User: The target is a glutathione S-transferase from a flowering plant. What is its binding site like?

Target: MIGAIRAMNSGLSVDNYCSVVTVGRKTWATKGEELEAAKMEFIETYKILEGELGDKPYFGGENFGYLDVALIPFYSWFYAYEIFGNFNIETQCPKIVAWAKRCMKRASVSKSLADFHKVHEYALKLRKKHGID

Starting minibinder: MSNEKIRKFVLRVARGSKEDMEKHGVYNPEIDKYIEKVENASDEELREIFKKLMREDGEAIAGTTNGDIGYPAKNKEEAEEVWKIYDEYVDEI

A model of the two together, with the target as the first chain:
């Protein structure tokens, strides 16, 4: 609900934001064939976001904006996604990773994002609870 | 976790998001309607609101410990409290 409200204000379609949430969750919450399908959907979703980014440094344009605020928290999860899916996001979606690293150069972003290893540890706890590992 | 801890957490997320919208020159009256709904929610409504929040926004919340970009934590101490709440939610899934 709050994320959808943020997406509506940012100019990103609600469907694209919901897809980011969905493919991320599938990447940590599934296994086997379902995980392989989720990985393909993840790459497709983030390639669509690369198209929305275009040649801009930020989704907000020349300056860090509200859509960047809405999307950057998922970068904290990339470490976990790569481990579970056994793939490299930078290889598949280089513009998204370049954008995320650009955002991280801002102190406000780097201080705000959760520790990648803590997110991975937490995702392992969630997987165990759901019987995935 | 007490219903009043849940209400405080949900309001922190919603009000932080509203401040962030205002900081970026955007406004959507749906956020005000949401805040009012949370403020007036019965205990059972509040638990359903919390479950929906975590189902829809849980990863974004967990991905930030934020002071500066409008998420529920203003410093490291609040970030640790957010993680504790998130961890307690795991047991309700």
């Amino acid at each position: 609900m709050i994320g959808a409200i943020r997406a509506m204000n940012s100019g990103l379609s609600v469907d694209n934001y919901c897809s980011v949430v969905t493919v991320g969750r599938k990447t940590w919450a599934t296994k086997g064939e379902e995980l392989e399908a989720a990985k393909m959907e993840f790459i497709e979703t983030y390639k669509i976001l690369e198209g929305e980014l275009g040649d801009k440094p930020y989704f907000g344009g020349e300056n860090f904006g509200y859509l960047d605020v809405a999307l950057i928290p998922f970068y904290s999860w990339f470490y976990a996604y790569e481990i579970f899916g056994n793939f490299n996001i930078e290889t598949q979606c280089p513009k998204i990773v370049a954008w995320a690293k650009r955002c991280m150069k801002r102190a406000s972003v780097s201080k705000s994002l959760a520790d990648f290893h803590k997110v991975h540890e937490y995702a392992l706890k969630l997987r165990k609870k759901h019987g995935i590992d | 976790m007490s219903n009043e801890k849940i209400r405080k957490f949900v309001l922190r997320v919603a009000r932080g998001s509203k401040e962030d919208m205002e900081k970026h020159g955007v406004y959507n009256p749906e956020i005000d309607k949401y805040i009012e709904k949370v403020e007036n929610a019965s205990d059972e409504e509040l638990r359903e609101i919390f479950k929906k929040l975590m189902r829809e926004d849980g990863e974004a919340i967990a991905g930030t410990t934020n002071g500066d970009i409008g998420y529920p934590a203003k410093n490291k101490e609040e970030a640790e409290e957010v993680w504790k709440i998130y961890d307690e939610y795991v047991d309700e899934i």

Model: The site is mostly helical. It includes the target's N-terminus, an aromatic patch around Phe74 and Trp77 beside Arg25, and a stretch from Ser112 to Lys129. All structures and binding outcomes here are computed predictions, not measurements. Mutations are always in the binder, and each mutant is built on and compared with the incumbent, the best design so far.

User: Would Asp20→Ile, Asn28→Leu, Ile69→Leu and Asp91→Thr be a step backward?

Model: No, the prediction is more like standing still. Ile20 reaches target Val69, but Leu28 cannot keep the hydrogen bond to target Asn9, so gains and losses may cancel. A tie leaves the incumbent in place.

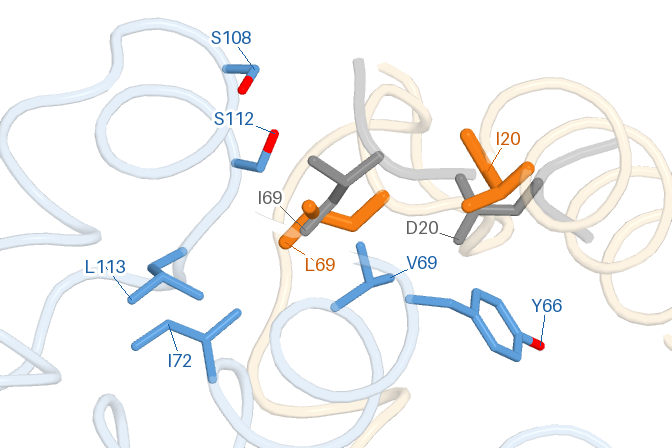
Ile69→Leu and Asp20→Ile near target Tyr66, Val69 and Ser112, with old side chains gray, new ones orange and target residues blue. Each close-up shows one of several predicted models, with close polar atoms joined by dashes; a bond that most other predictions lack is treated as absent in the text.

User: Is the interaction likely to be reinforced by Glu56→Val, Glu59→Pro, Ala62→Lys and Tyr86→His?

Model: No, likely badly undermined, with no reliable binding geometry. Proline cannot replace Glu59's salt bridge to target Arg25 and may distort binder helix 3, though the other mutations could contribute.

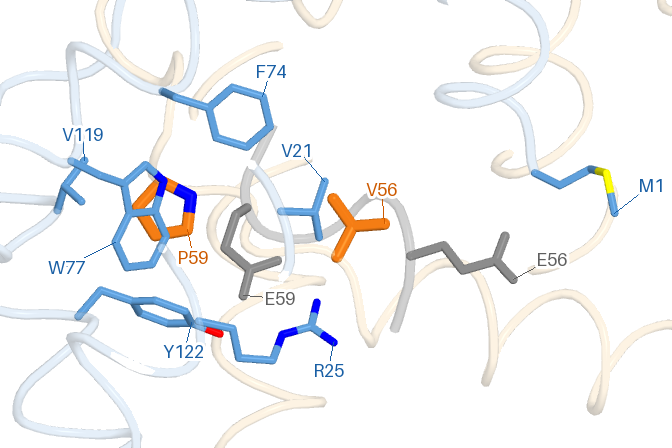
Glu59→Pro and Glu56→Val, overlaid on the earlier pose, near target Met1, Arg25 and Trp77.

User: Does the mutant with Leu53→Pro and Glu59→Asp show enhanced affinity?

Model: No, predicted affinity is greatly diminished, and its placement is uncertain. Leu53 normally rests against target Ile2, and proline there plausibly disrupts helix 3, but neither mutation is tested alone.

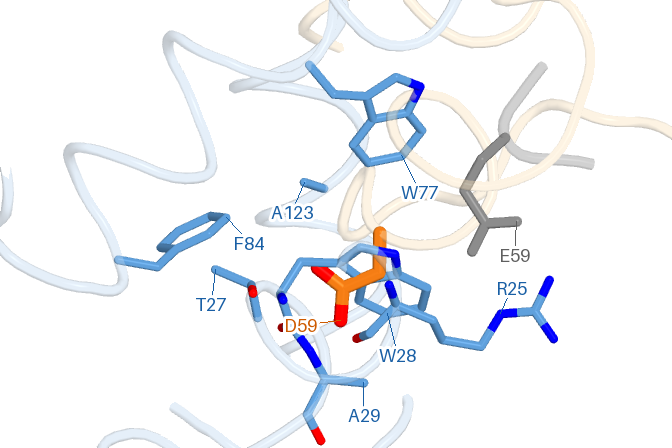
Glu59→Asp, overlaid on the earlier pose, near target Arg25, Trp28 and Trp77.

User: Are Asp20→Met, Leu53→Phe, Gly63→Thr and Ile93→Thr likely to harm binding?

Model: Yes, likely harmful. Thr63 keeps glycine's backbone hydrogen bond to target Ala114 but loses the one to target Ser76, perhaps through crowding. Position 20 also lets go of target Tyr66.

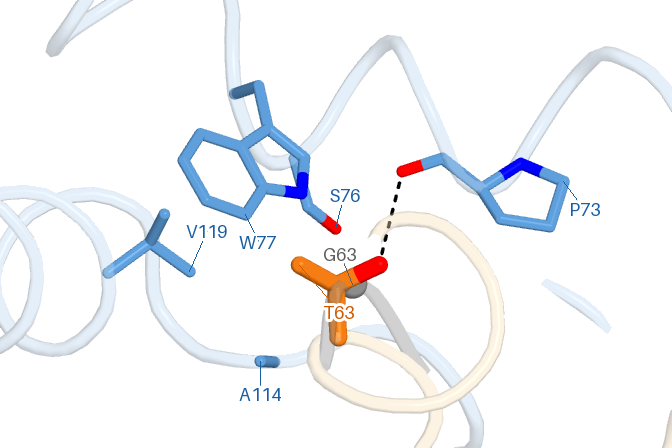
Gly63→Thr near target Pro73, Ser76 and Ala114.

User: Would Met21→Leu with Val26→Tyr set the binder back?

Model: No, predicted binding holds steady. Leu21 trades target Ile5 for Asn9, while Tyr26 keeps valine's partners, target Asn9 and Tyr66.

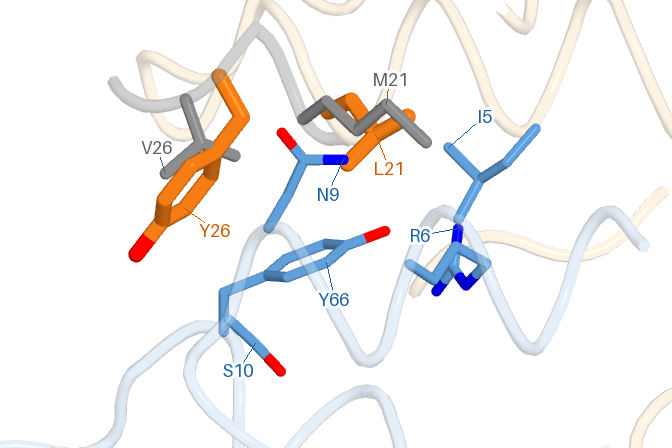
Met21→Leu and Val26→Tyr near target Ile5, Asn9 and Tyr66.

User: Are Met21→Ala, Asn66→Val and Asp87→Asn likely to reinforce the interaction?

Model: No, it is likely left as is. Ala21 covers less surface and Asn87 loses the salt bridge to target Lys125, possibly offset by Val66's new backbone hydrogen bond with target Ser112.

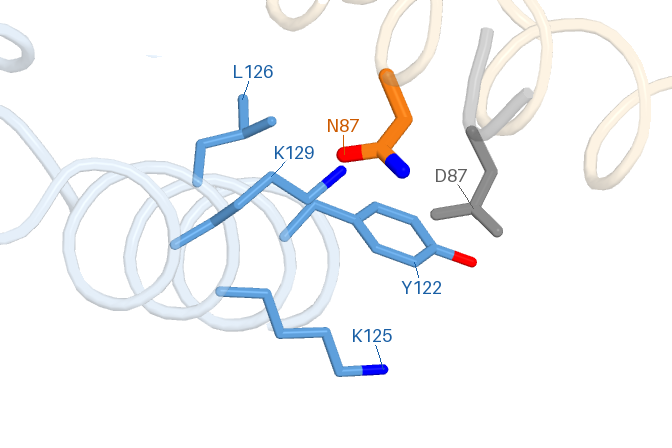
Asp87→Asn near target Lys125 and Leu126.

User: Do Asp57→Tyr, Asp87→Val and Ile93→Glu enhance affinity over the incumbent?

Model: No, modelled affinity is comparable. Asp57 hydrogen-bonds to the backbone of target Ile2 and Gly3. Tyrosine instead lies against them and bonds to target Arg6, apparently a fair exchange.

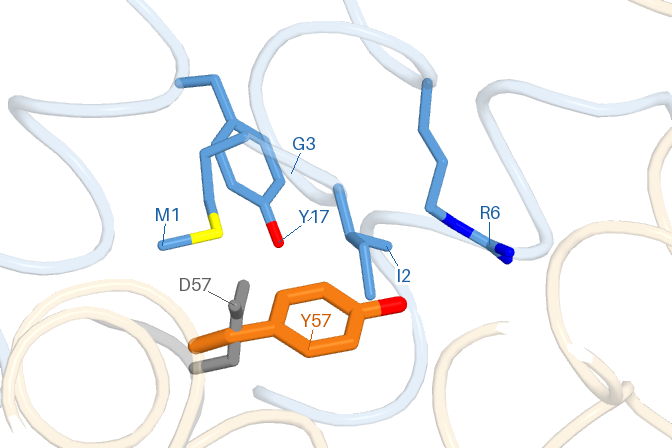
Asp57→Tyr near target Ile2, Gly3 and Arg6.

User: Is harm likely from Arg55→Ile, Glu59→Asp and Asp91→Glu?

Model: No, they are likely beneficial, and this becomes the incumbent. Position 55 holds target Arg25 through its backbone, so isoleucine preserves that bond. Asp59 keeps the salt bridge and adds packing against target Trp28. These small differences do not clearly explain the gain.

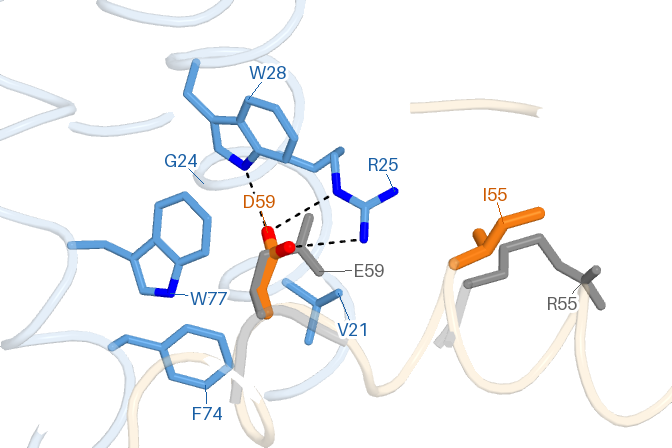
Glu59→Asp and Arg55→Ile near target Arg25, Trp28 and Trp77.

User: Would Val26→Thr, Asp59→Arg, Gly70→Asn and Ile93→Val be a step backward?

Model: Yes, predicted binding worsens sharply, and no convincing complex forms. Arg59 puts a positive charge where an acid pairs with target Arg25, making repulsion one plausible cause.

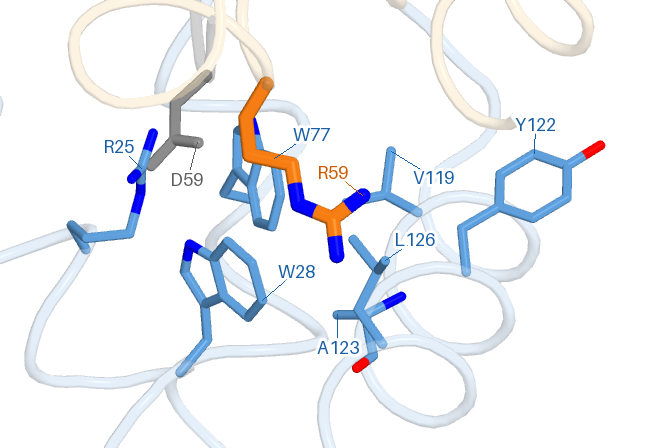
Asp59→Arg, overlaid on the earlier pose, near target Arg25 and Trp28.

User: Might Gly63→Phe, Tyr71→Asp and Trp83→Ala strengthen the interaction?

Model: No, it is likely severely weakened, with no dependable docking. Phenylalanine may not fit where Gly63 approaches the target backbone, and alanine removes the ring covering target Val119 and Tyr122.

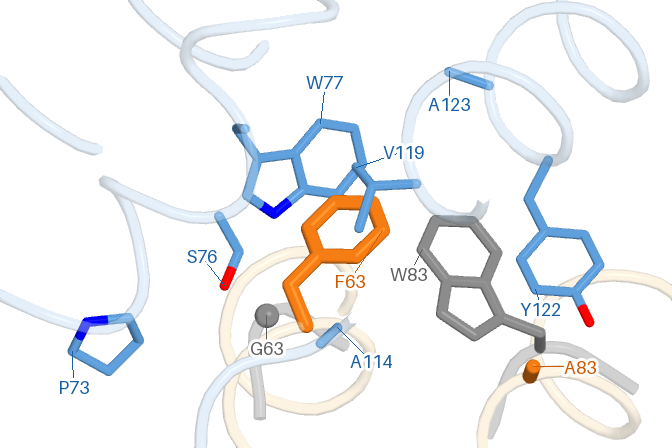
Gly63→Phe and Trp83→Ala, overlaid on the earlier pose, near target Ser76, Ala114 and Tyr122.

User: Is affinity enhanced with Asp57→Lys, Ile69→Gln, Lys76→Gln and Glu88→Pro?

Model: No, computed affinity falls steeply, and the binder's position is unresolved. Lysine cannot accept hydrogen bonds from the target's N-terminal backbone as Asp57 can, and Pro88 may kink helix 4.

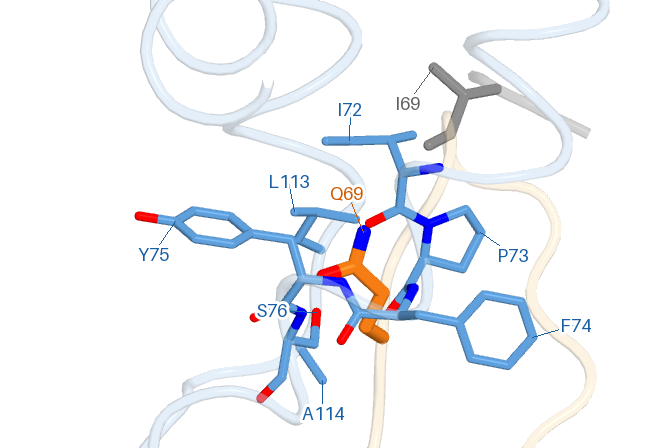
Ile69→Gln, overlaid on the earlier pose, with target Ile72, Pro73 and Leu113.

User: Are Thr64→Met and Tyr86→Phe likely to hurt binding?

Model: No, they likely help, and both carry forward. Thr64 touches only target Pro73, whereas the longer, nonpolar methionine also reaches target Ile72, Ser112 and Leu113. Phe86 shifts from target Leu126 to Tyr122. Better hydrophobic packing at either position could explain the gain.

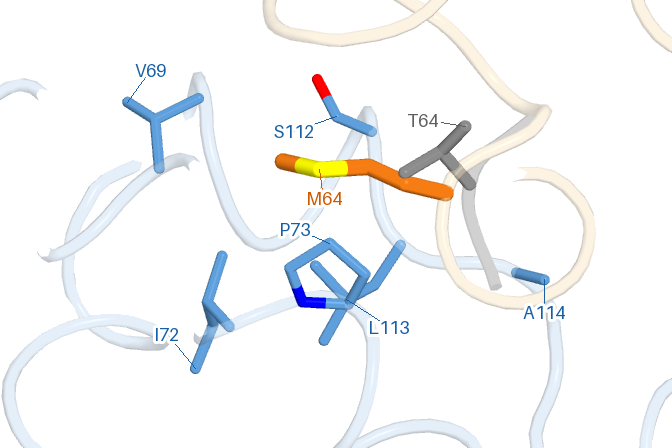
Thr64→Met near target Ile72, Pro73, Ser112 and Leu113.

User: Would Asn28→Asp and Ile55→Glu lose ground?

Model: No, predicted binding stays level. Asp28 still hydrogen-bonds to target Asn9, and the backbone of Glu55 still holds target Arg25.

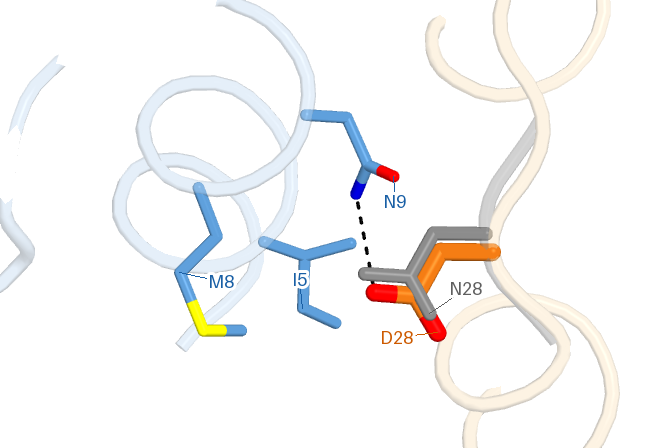
Asn28→Asp near target Ile5 and Asn9.

User: Is the interaction likely to be reinforced by Asp20→Ser, Met21→Glu, Asp57→Asn and Phe86→Ser?

Model: No, likely greatly undermined. Ser20 loses a salt bridge to target Arg6, Glu21 leaves target Ile5, Asn57 drops the bonds to the target's N-terminus, and Ser86 only grazes target Tyr122. The damage may be cumulative.

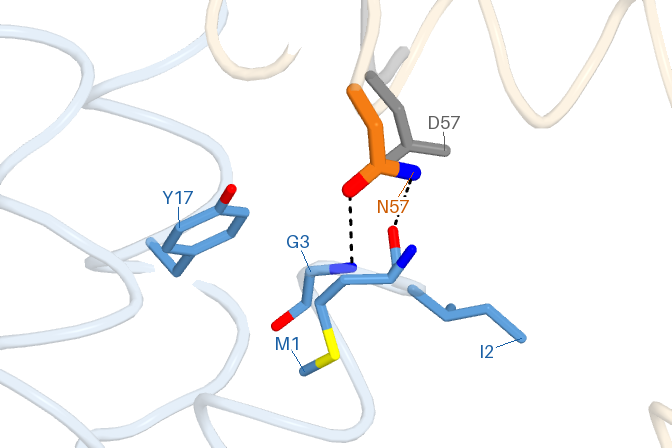
Asp57→Asn near target Met1, Ile2 and Gly3.

User: Does the mutant with Met54→Phe and Asn66→Lys bind more tightly?

Model: No, expected affinity is comparable. Phe54 gains contact with target Leu126, while Lys66 lies along target Lys111 to Leu113 but gives up a hydrogen bond to the latter.

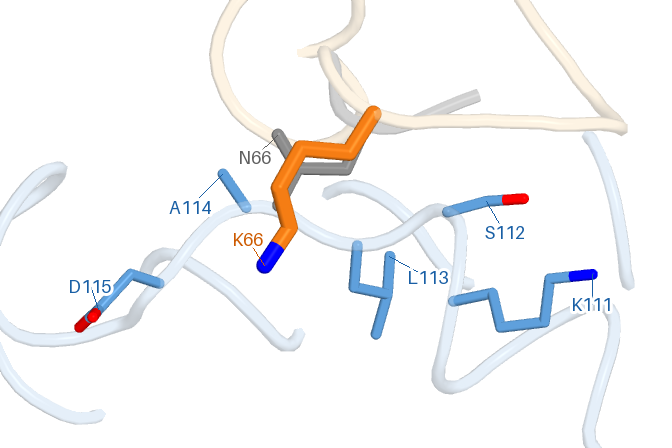
Asn66→Lys near target Lys111, Ser112 and Leu113.

User: Are Asp59→Ala, Asp68→Tyr, Tyr71→Phe and Glu91→Ile likely to be harmful?

Model: Yes, binding likely suffers. Ala59 loses both the salt bridge to target Arg25 and the hydrogen bond to target Trp28. Tyr68 and Phe71 also lose lasting contact with the target, so the cause may be shared.

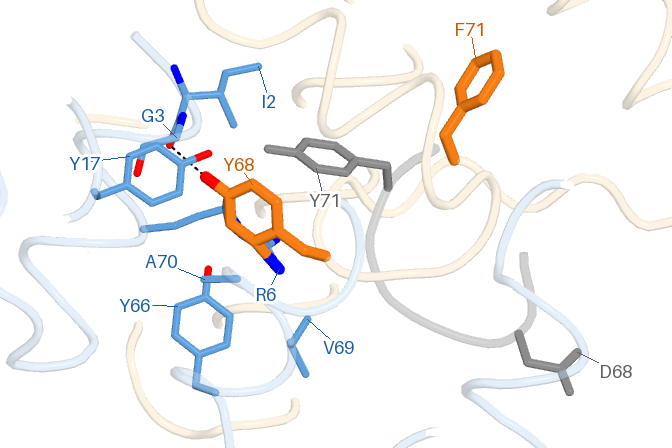
Asp68→Tyr and Tyr71→Phe, with the old binder overlaid on the new pose, near target Arg6 and Val69.

User: Would Met21→Tyr and Ile93→Asp be a step backward?

Model: Yes, a large one is predicted. Tyr21 leaves target Ile5 and Arg6 for Val69, and the binder shifts, perhaps to accommodate the ring. Asp93 no longer holds target Lys129.

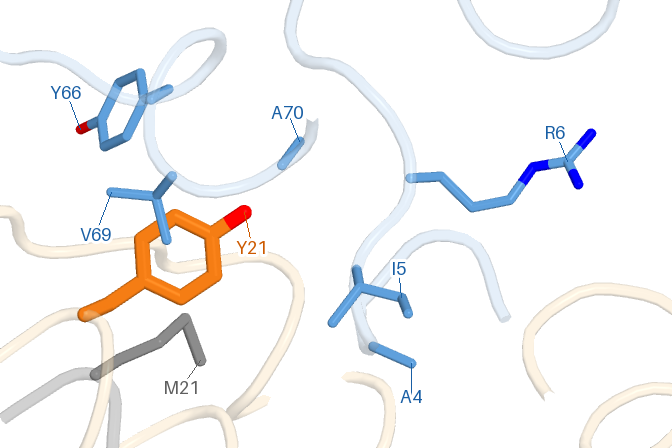
Met21→Tyr, with the old binder overlaid on the new pose, near target Ile5, Tyr66 and Val69.

User: Could Met21→Asp and Asn66→His reinforce the interaction?

Model: No, they likely undermine it. Asp21 gains a salt bridge to target Arg6 but leaves target Ile5, and binder Val13 and Leu53 lose target Ile2. His66 bonds to target Lys111 instead of Leu113. The new polar contacts seemingly fail to repay the lost packing.

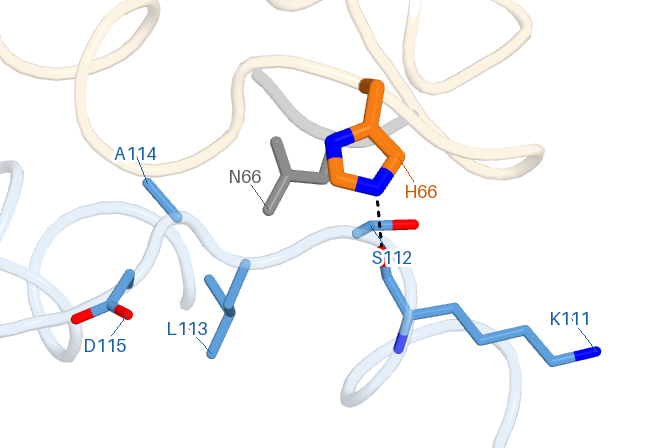
Asn66→His near target Lys111, Ser112 and Leu113.

User: Do Asn28→Asp, Asp59→Glu, Ala62→Val and Ile69→Ser enhance affinity over the incumbent?

Model: Yes, predicted affinity is enhanced, and all four are kept. Val62 retains target Tyr122 and adds target Trp77, plausibly filling space between the rings. Glu59 preserves the salt bridge, Asp28 keeps its hydrogen bond, and Ser69 makes fewer contacts. No single mutation can take the credit.

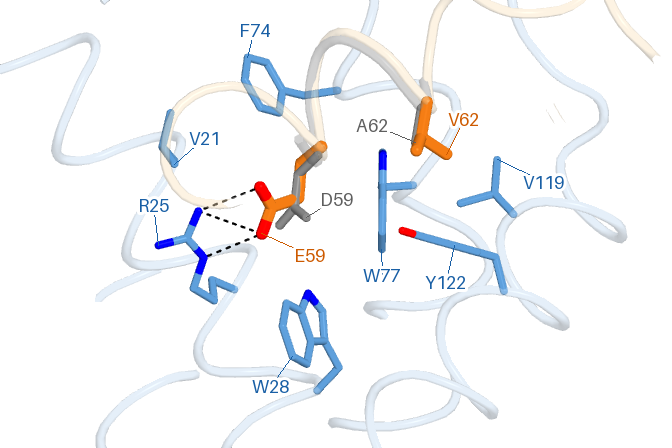
Asp59→Glu and Ala62→Val near target Arg25, Trp77 and Tyr122.

User: Which design is best overall?

Model: This latest one, which is predicted to bind far better than the start. It carries Asn28→Asp, Arg55→Ile, Ala62→Val, Thr64→Met, Ile69→Ser, Tyr86→Phe and Asp91→Glu, with position 59 back at glutamate.

Final design: MSNEKIRKFVLRVARGSKEDMEKHGVYDPEIDKYIEKVENASDEELREIFKKLMIEDGEAIVGMTNGDSGYPAKNKEEAEEVWKIFDEYVEEI

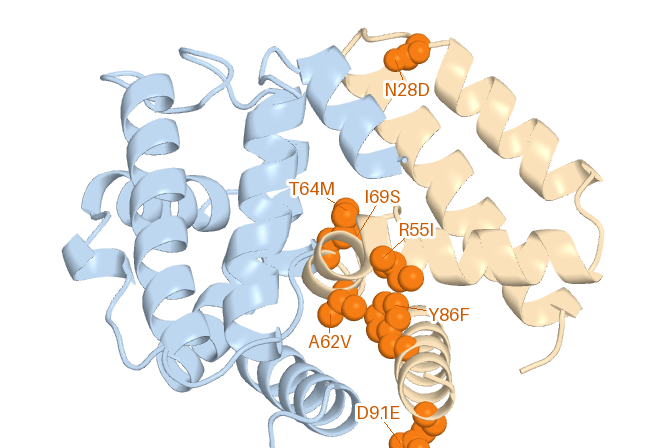
The final complex, with the target pale blue, the binder pale orange and side chains that differ from the start as orange spheres.

User: What does this target want from a binder?

Model: The predictions favor an intact helix 3 carrying the interface, although grouped mutations make each preference an inference. Position 59 wants either acid to pair with target Arg25. Glycine suits the close backbone approach at 63, flanked by nonpolar Val62 against target Trp77 and Tyr122, and Met64 against target Pro73. Asp57 holds the target's N-terminus, with tyrosine tolerated, while position 55 bonds through its backbone and accepts varied side chains.

Elsewhere, they favor aromatic residues at 83 and 86 against target Tyr122, and methionine, leucine or alanine at 21 beside target Tyr66. They argue against proline in helix 3, losing the acid at 59, bulk at 63, lysine or asparagine at 57, and an acid or tyrosine at 21.